# Refining a minibinder against a Nocardiopsis DUF5753 protein

The starting design is an 83-residue helical minibinder that lies against a mostly helical face of its target, a DUF5753 domain-containing protein from Nocardiopsis sp. JB363. All structures and binding effects here come from calculation, not experiment.

Target sequence: MDLLHQERGQAAREVHGAQVWCPHGVPPLLQTADYARCVLRSHALPQDMVEQLVDVRMMRVSQVAAQRHIPARYEAVLTRTGYEHPPAGATNQIMAQQWAQLADLGALAHVRLRVLPAAEHHRGAGGLGGFSLYPDGSACTTGPEGPRPPLEGALVARERFAHLWQLSPPYPG

Starting design: SLKFSLLLNIIYNIIKAYLKGDNEEMNEILKENLKSVPVEDLLEAAKKAKEKGMNIGGHTPEDIKIAIEILEKEKEKEEKEKQ

Backbone model:
């Protein structure tokens, strides 16, 4: 299945680290199972496909937490509007658990989470949405639902991430 | 020591593999995570979640009982290997 192969492919690309700009929600590698299920159900996928994607996504999160390849580092820039917005079907408890996981991941020495201040949102608005950068120099567009078609202009995305990173204070833990 | 929500993610993966009947996957999840996470920490997190009536990714407190039983067996196995 193309979506499942894409999800597994993203896990492989993330083994050595990732830099992620995700303004519209929680990026997949930081999601809880319930949050992931909510975002994936909105795509009108068969239920067994949703569950398989959630399973792979939870292994991606475990990979981030374990730091299996030193010096693998994970950096993400989020927006408050993005990580506070509940996907369809997400309860208050699902959102609270998702926010607690962001705090826990951000406390790991090899995981750094930052939040672009509302005053600086115009600096993120010029793109087509989120993107991910990998140590091998490749990039893709990224959203809470998962990977997108390959990103054109990876050099521009790298400069953009560096700028967003410098503007953004740490995720409030 | 791993934070609570991250311990719950590991517990989720254990329960899911067990319920699918995929013992090889479950054993791999246990092997990989127990290298760096004490089984006691996972047990404490699972018992706390069950006691509070929490769901873990859609798994009920009764499903969490399955993880507790699996982890208690792993703890006994580790204690025997230390003898």
């Amino acid at each position: 299945m193309d979506l499942l192969h894409q999800e597994r492919g993203q896990a492989a690309r993330e083994v050595h680290g990732a830099q992620v700009w995700c303004p519209h929600g929680v990026p997949p590698l930081l999601q809880t199972a319930d949050y992931a299920r909510c975002v994936l159900r909105s795509h009108a996928l068969p239920q067994d496909m949703v569950e398989q994607l959630v399973d792979v996504r939870m292994m991606r999160v475990s990979q981030v937490a374990a730091q299996r390849h030193i010096p693998a580092r994970y950096e993400a820039v989020l927006t408050r509007t993005g990580y506070e917005h509940p996907p369809a079907g997400a309860t208050n408890q699902i959102m609270a658990q998702q926010w607690a996981q962001l705090a826990d991941l951000g406390a790991l020495a090899h995981v750094r989470l930052r939040v672009l201040p509302a005053a600086e949102h115009h600096r993120g608005a010029g793109g087509l949405g989120g993107f991910s950068l990998y140590p091998d120099g490749s990039a893709c567009t990224t959203g809470p639902e998962g990977p997108r078609p390959p990103l054109e202009g990876a050099l521009v995305a790298r400069e953009r991430f560096a700028h967003l990173w410098q503007l953004s204070p740490p995720y409030p833990g | 020591s791993l934070k609570f929500s991250l311990l719950l993610n590991i517990i989720y993966n254990i329960i899911k593999a067990y319920l699918k009947g995929d013992n090889e996957e479950m054993n791999e999840i246990l092997k990989e995570n127990l290298k760096s996470v004490p089984v006691e920490d996972l047990l404490e997190a699972a018992k706390k979640a069950k006691e509070k009536g929490m769901n873990i990714g859609g798994h009920t407190p009764e499903d969490i009982k399955i993880a507790i039983e699996i982890l208690e067996k792993e703890k006994e196995k580790e204690e025997k290997e230390k003898q």

The binder's first helix makes most of the contacts. Ser5, Leu6 and Asn9 sit by the target's Gln101, Asp104, Leu105 and Leu108, while Tyr12, Asn13 and Lys16 reach the stretch around target Asp55, Met58 and Ser62. Ile29 in the second helix rests against target Met59, and the backbone of Gly57 and Gly58 hydrogen-bonds to target Arg37 and Asp34, respectively.

Each mutant is built from and compared with the incumbent, the best design so far. Residues belong to the binder unless identified as the target's.

## 1. K3E and M54F

This mutant ranks worse than the starting design and has no reliable predicted placement. Lys3 lies against target Asp104, so a glutamate there could be repelled. Phenylalanine also enlarges Met54, which only grazes target Gln97. Either substitution could be responsible.

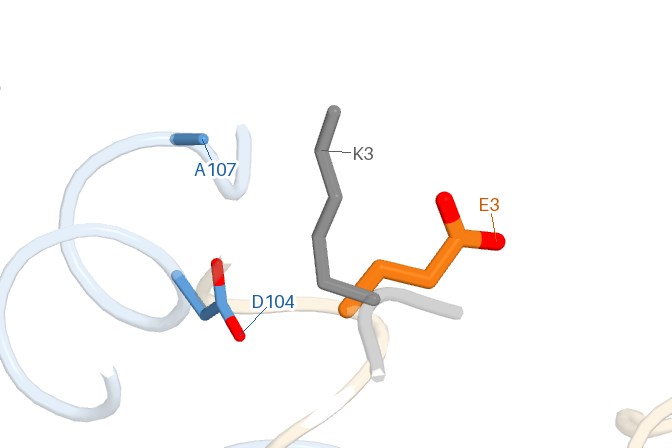
K3E near target Asp104 and Ala107, with the mutant overlaid on the earlier pose, the old side chain gray, the new one orange and target residues blue. Here and below, any dashes link polar atoms that lie close in one sampled model; the discussion ignores those that don't recur across predictions.

## 2. M26E

M26E is expected to be a much stronger binder and becomes the incumbent. Met26, in the second helix, has no lasting contact with the target, whereas the negatively charged glutamate forms a salt bridge with target Arg8. Elsewhere, Leu2 meets target Ala65, and Asn9 trades its hydrogen bond to target Gln101 for one to target Ser62.

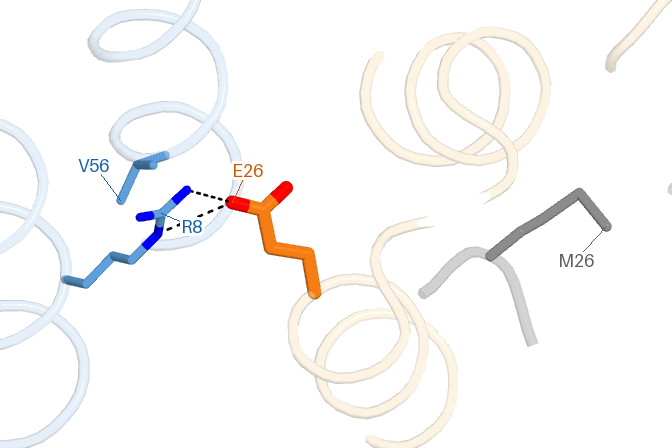
M26E beside target Arg8 and Val56, with the old binder overlaid on the new pose.

## 3. E26P

The prediction puts E26P about level with the incumbent, so Glu26 stays. Proline gives up the salt bridge to target Arg8 and makes no persistent contact of its own. That bridge alone is therefore unlikely to explain the advantage over methionine.

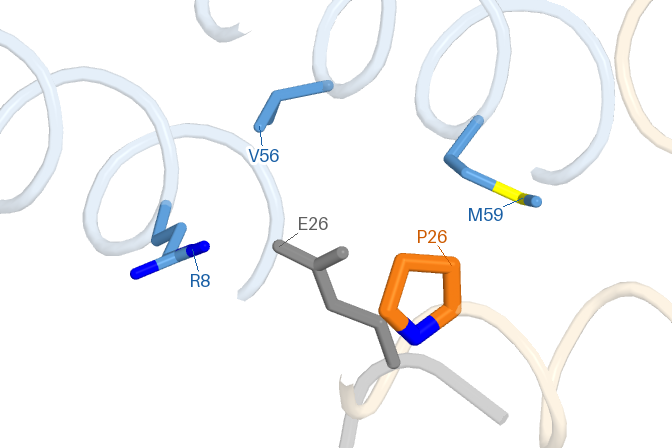
E26P with target Arg8, Val56 and Met59.

## 4. L2T and K3N

The pair is computed to be strongly unfavorable. Leu2 rests on target Ala65 and Lys3 on target Asp104, but their replacements merely brush the target. Short polar side chains may lack the reach and nonpolar surface to hold this end down.

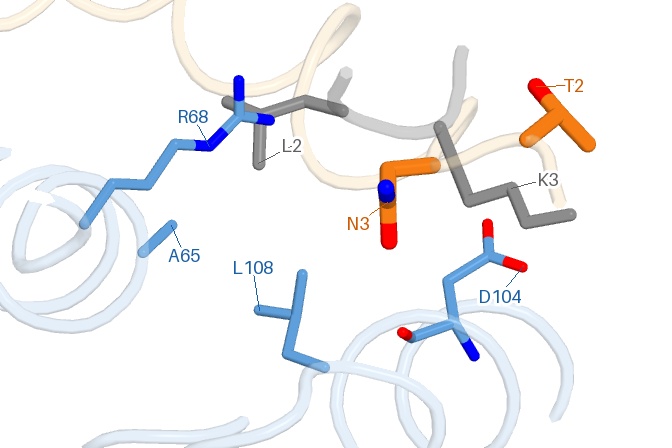
L2T and K3N among target Ala65, Arg68, Asp104 and Leu108.

## 5. S36I

S36I scores far below the incumbent. Ser36, in the second helix, sits against target Ala66. With isoleucine the binder adopts a different pose, placing this residue against target Arg8, Ala11, Val56, Met59 and Arg60. The branched side chain may fit the original arrangement poorly, and its new contacts do not compensate.

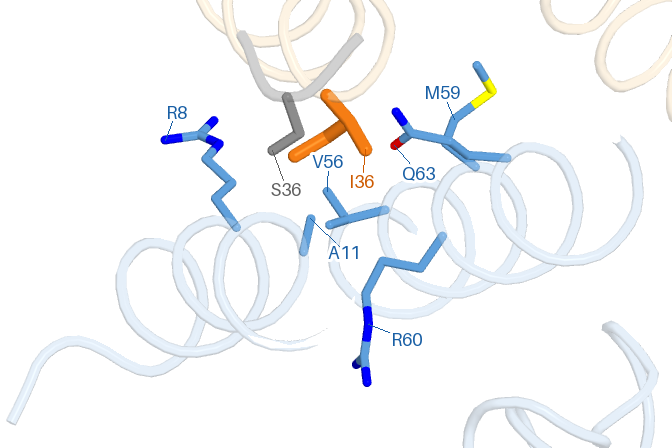
S36I with target Arg8, Ala11, Val56, Met59, Arg60 and Gln63, the old binder overlaid on the new pose.

## 6. N9W and E32W

This mutant comes out far behind in the prediction, with no dependable pose. In the incumbent, Asn9 touches target Val61 and hydrogen-bonds to target Ser62, while Glu32 lies along target Arg68. Bulky tryptophan could crowd either site, and the two effects cannot be separated.

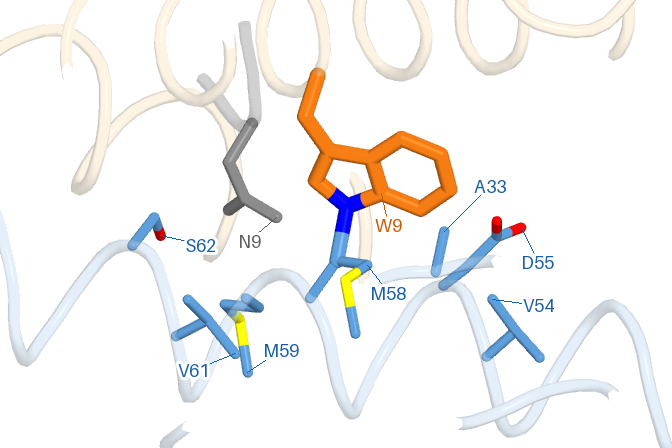
N9W among target Ala33, Val54, Asp55, Met58, Met59, Val61 and Ser62.

## 7. N23E and N33I

Together these substitutions rank far better, and both enter the incumbent. Asn33 only skims the target, but Ile33 settles against target Ser62, Gln63 and Ala66, and nearby Leu30 now meets target Met59. In the loop, Glu23 loses asparagine's faint contact with target Arg8. Nonpolar packing by Ile33 is the likelier source of the gain, though it is not tested alone.

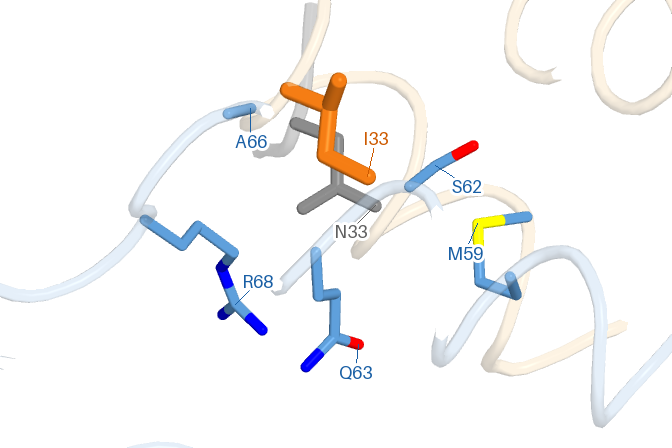
N33I with target Met59, Ser62, Gln63, Ala66 and Arg68.

## 8. L6R and E32D

A much weaker binder is expected from this pair. Leu6 nestles among target Ala65, Gln101, Asp104, Leu105 and Leu108, whereas arginine keeps only the last of these. Asp32 gains a salt bridge to target Arg68, so the probable problem is a charged side chain in Leu6's largely nonpolar niche.

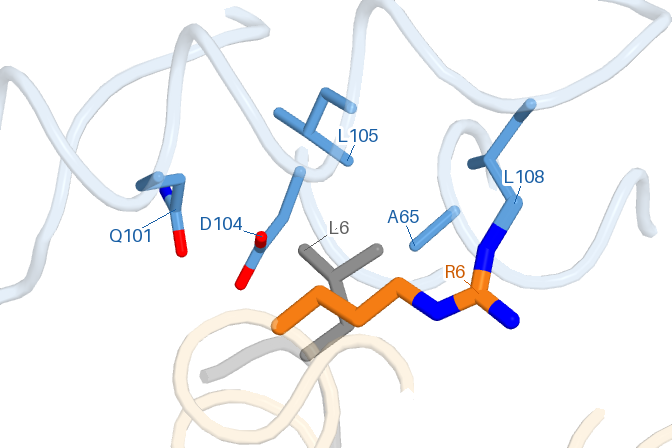
L6R with target Ala65, Gln101, Asp104, Leu105 and Leu108.

## 9. I56V

I56V is computed to be roughly neutral, leaving the incumbent in place. Neither side chain at this loop position engages the target consistently, so removing a methyl group plausibly matters little.

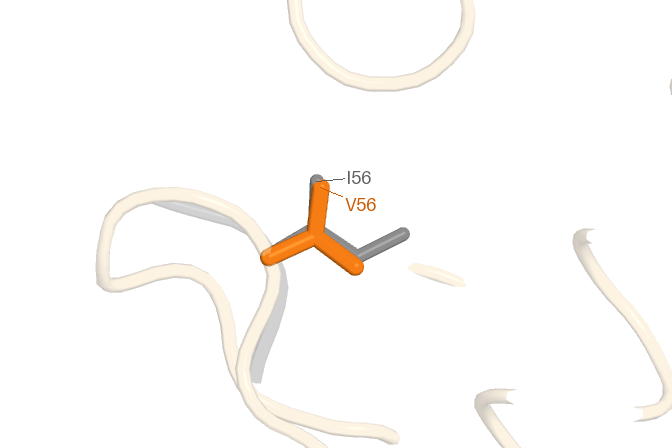
I56V, with no target residue close enough to be drawn.

## 10. E26A

Alanine here scores below the incumbent. The salt bridge to target Arg8 disappears, Leu30 leaves target Met59, and Ile33 loses target Ser62 and Gln63. Since proline was tolerated in an earlier background, the cost may reflect this looser seating of the second helix more than the missing charge.

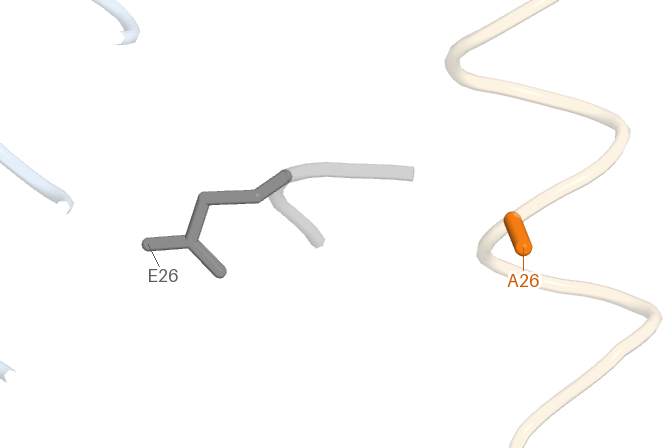
E26A, with the old binder overlaid on the new pose and no target residue close enough to be drawn.

## 11. S5Y and I33F

This mutant ranks about the same and is not kept. Tyr5 loses serine's side-chain hydrogen bond to target Asp104 but keeps the backbone one and leans against target Ala100, Gln101 and Asp104. Phe33 covers isoleucine's patch plus target Met59. These gains may be offset by lost salt bridges, from Lys20 to target Asp55 and from Glu26 to target Arg8.

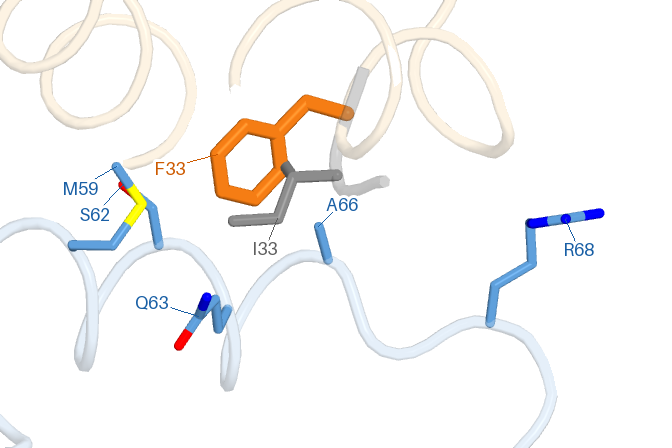
I33F with target Met59, Ser62, Gln63, Ala66 and Arg68.

## 12. L6H and S36A

The combination is computed to be unfavorable. His6 retains most of leucine's neighbors and hydrogen-bonds to the backbone of target Asp104, but Asn9 loses its bonds to target Met58 and Ser62. Ala36 touches target Arg68, where serine grazed target Ala66. As with arginine, a more polar residue may suit position 6 less well, although S36A could contribute.

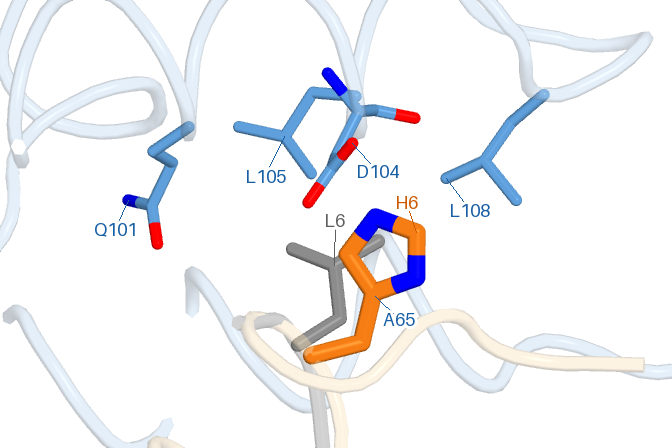
L6H with target Ala65, Gln101, Asp104, Leu105 and Leu108.

## 13. E26A and L30Y

These substitutions come out far behind in the prediction. Ala26 again cannot pair with target Arg8, and Tyr30 fails to reproduce leucine's contact with target Met59. The drop exceeds that of E26A alone, suggesting that the larger, more polar tyrosine adds its own cost.

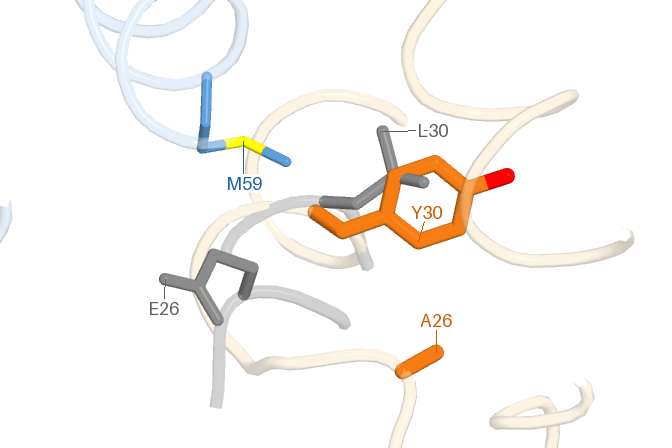
E26A and L30Y with target Met59, the old binder overlaid on the new pose.

## 14. N9M and Y12L

The mutant is expected to be a far weaker binder. Met9 still touches the target but loses asparagine's hydrogen bonds to target Ser62 and the backbone of target Met58. Tyr12 lies against target Ala33 and Met58 and hydrogen-bonds to target Arg37 and Asp55. Leucine, shorter and without a hydroxyl, keeps none of this. Both losses could matter.

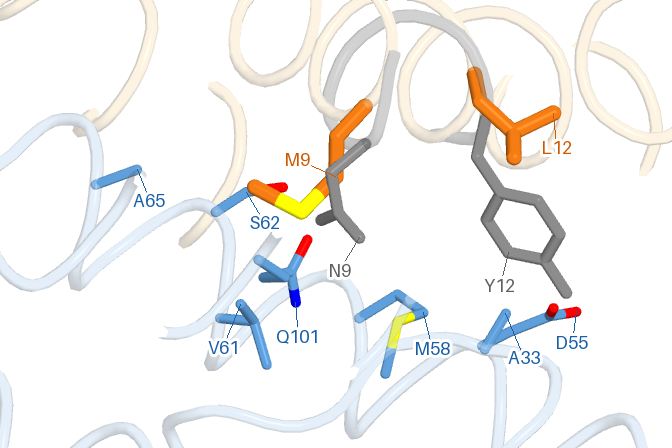
N9M and Y12L among target Ala33, Asp55, Met58, Val61, Ser62, Ala65 and Gln101.

## 15. G57V

G57V ranks far worse, and the prediction cannot place it with confidence. Gly57 hydrogen-bonds through its backbone to target Arg37. Glycine permits close approaches and backbone angles that valine resists, and this loop may need that freedom.

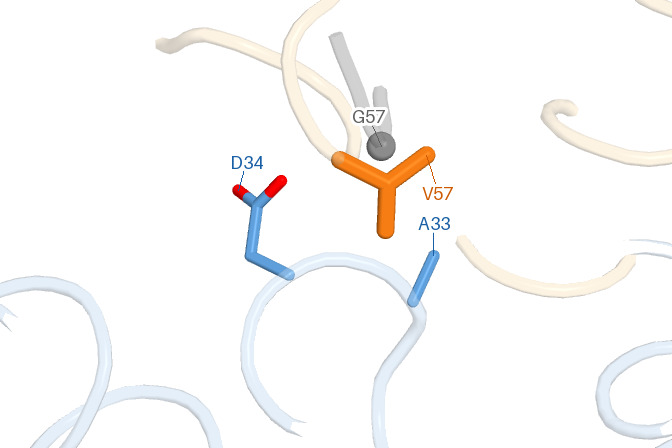
G57V near target Ala33 and Asp34.

## 16. E23N and K50H

This pair scores above the incumbent and replaces it. The restored Asn23 just brushes target Arg8, while position 50, in the third helix, stays clear of the target as either residue. Elsewhere, Glu32 gains a salt bridge to target Arg68 and Asn13 a hydrogen bond to the backbone of target Met58. However, Tyr12 loses its bond to target Arg37, Lys16 its bridge to target Asp55, and Leu30 its contact with target Met59. The contacts do not clearly explain the gain.

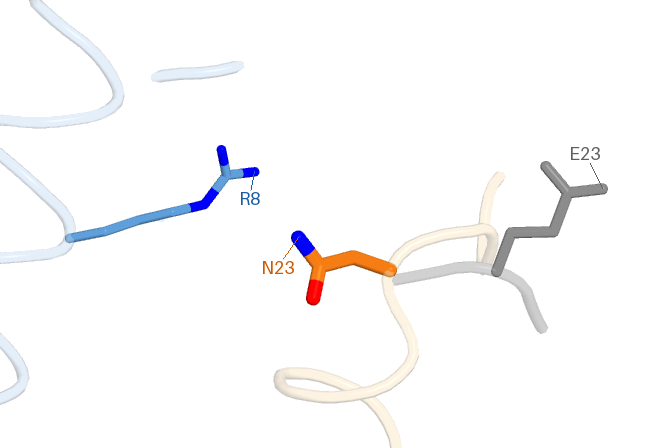
E23N beside target Arg8.

## 17. I10F and K20R

The prediction places this mutant behind the incumbent. Ile10 hardly reaches target Ser62, whereas Phe10 presses against target Ser62, Ala65 and Ala66. Arg20 preserves lysine's salt bridge to target Asp55. Meanwhile, Leu6 loses target Ala65 and Asn9 loses target Met58 and Val61, so the ring may be displacing its neighbors, though K20R cannot be excluded.

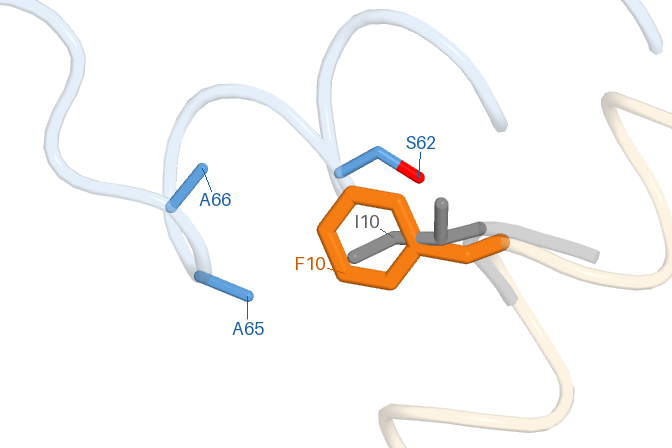
I10F with target Ser62, Ala65 and Ala66.

## The final design and what the target wants

The best design overall is mutant 16, which carries M26E, N33I and K50H, with position 23 back to asparagine. It is expected to be a much stronger binder than the starting design, and its interface is predicted with confidence.

Final design: SLKFSLLLNIIYNIIKAYLKGDNEEENEILKEILKSVPVEDLLEAAKKAHEKGMNIGGHTPEDIKIAIEILEKEKEKEEKEKQ

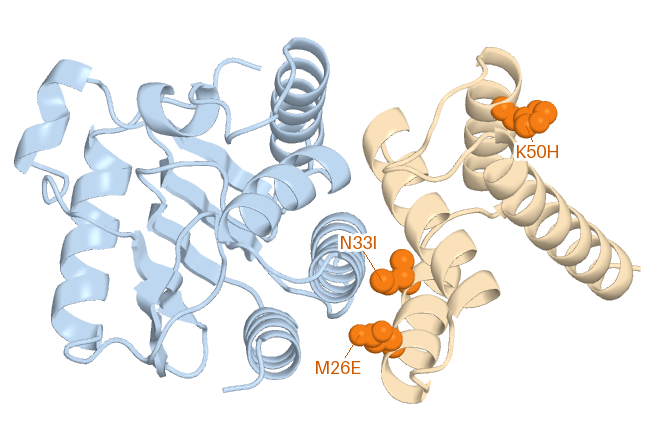
The final complex, with the target pale blue, the binder pale orange and side chains that differ from the start as orange spheres.

Along the first helix, the predictions favor leucine at position 6 beside target Leu105 and Leu108, a compact hydrogen-bonding asparagine at 9 facing target Met58 and Ser62, and tyrosine at 12 reaching target Asp55. Asn13 also bonds to target Ser62, Lys20 pairs with target Asp55, and Leu2 and Lys3 hold the N-terminal end.

On the second helix, they favor a hydrophobic residue at 33 against target Ser62, Gln63 and Ala66, and glutamate at 26 near target Arg8, although that salt bridge appears dispensable in some settings. Glu32 complements target Arg68, and the loop is best left with glycine at 57 beside target Arg37.

The predictions argue against valine at 57 and isoleucine at 36. Less certainly, because these were tried in pairs, they disfavor polar or charged residues at 6, short polar residues at 2 and 3, and large rings at 9, 10 and 30. Added contact is no gain in itself, particularly when it unsettles the contacts around it.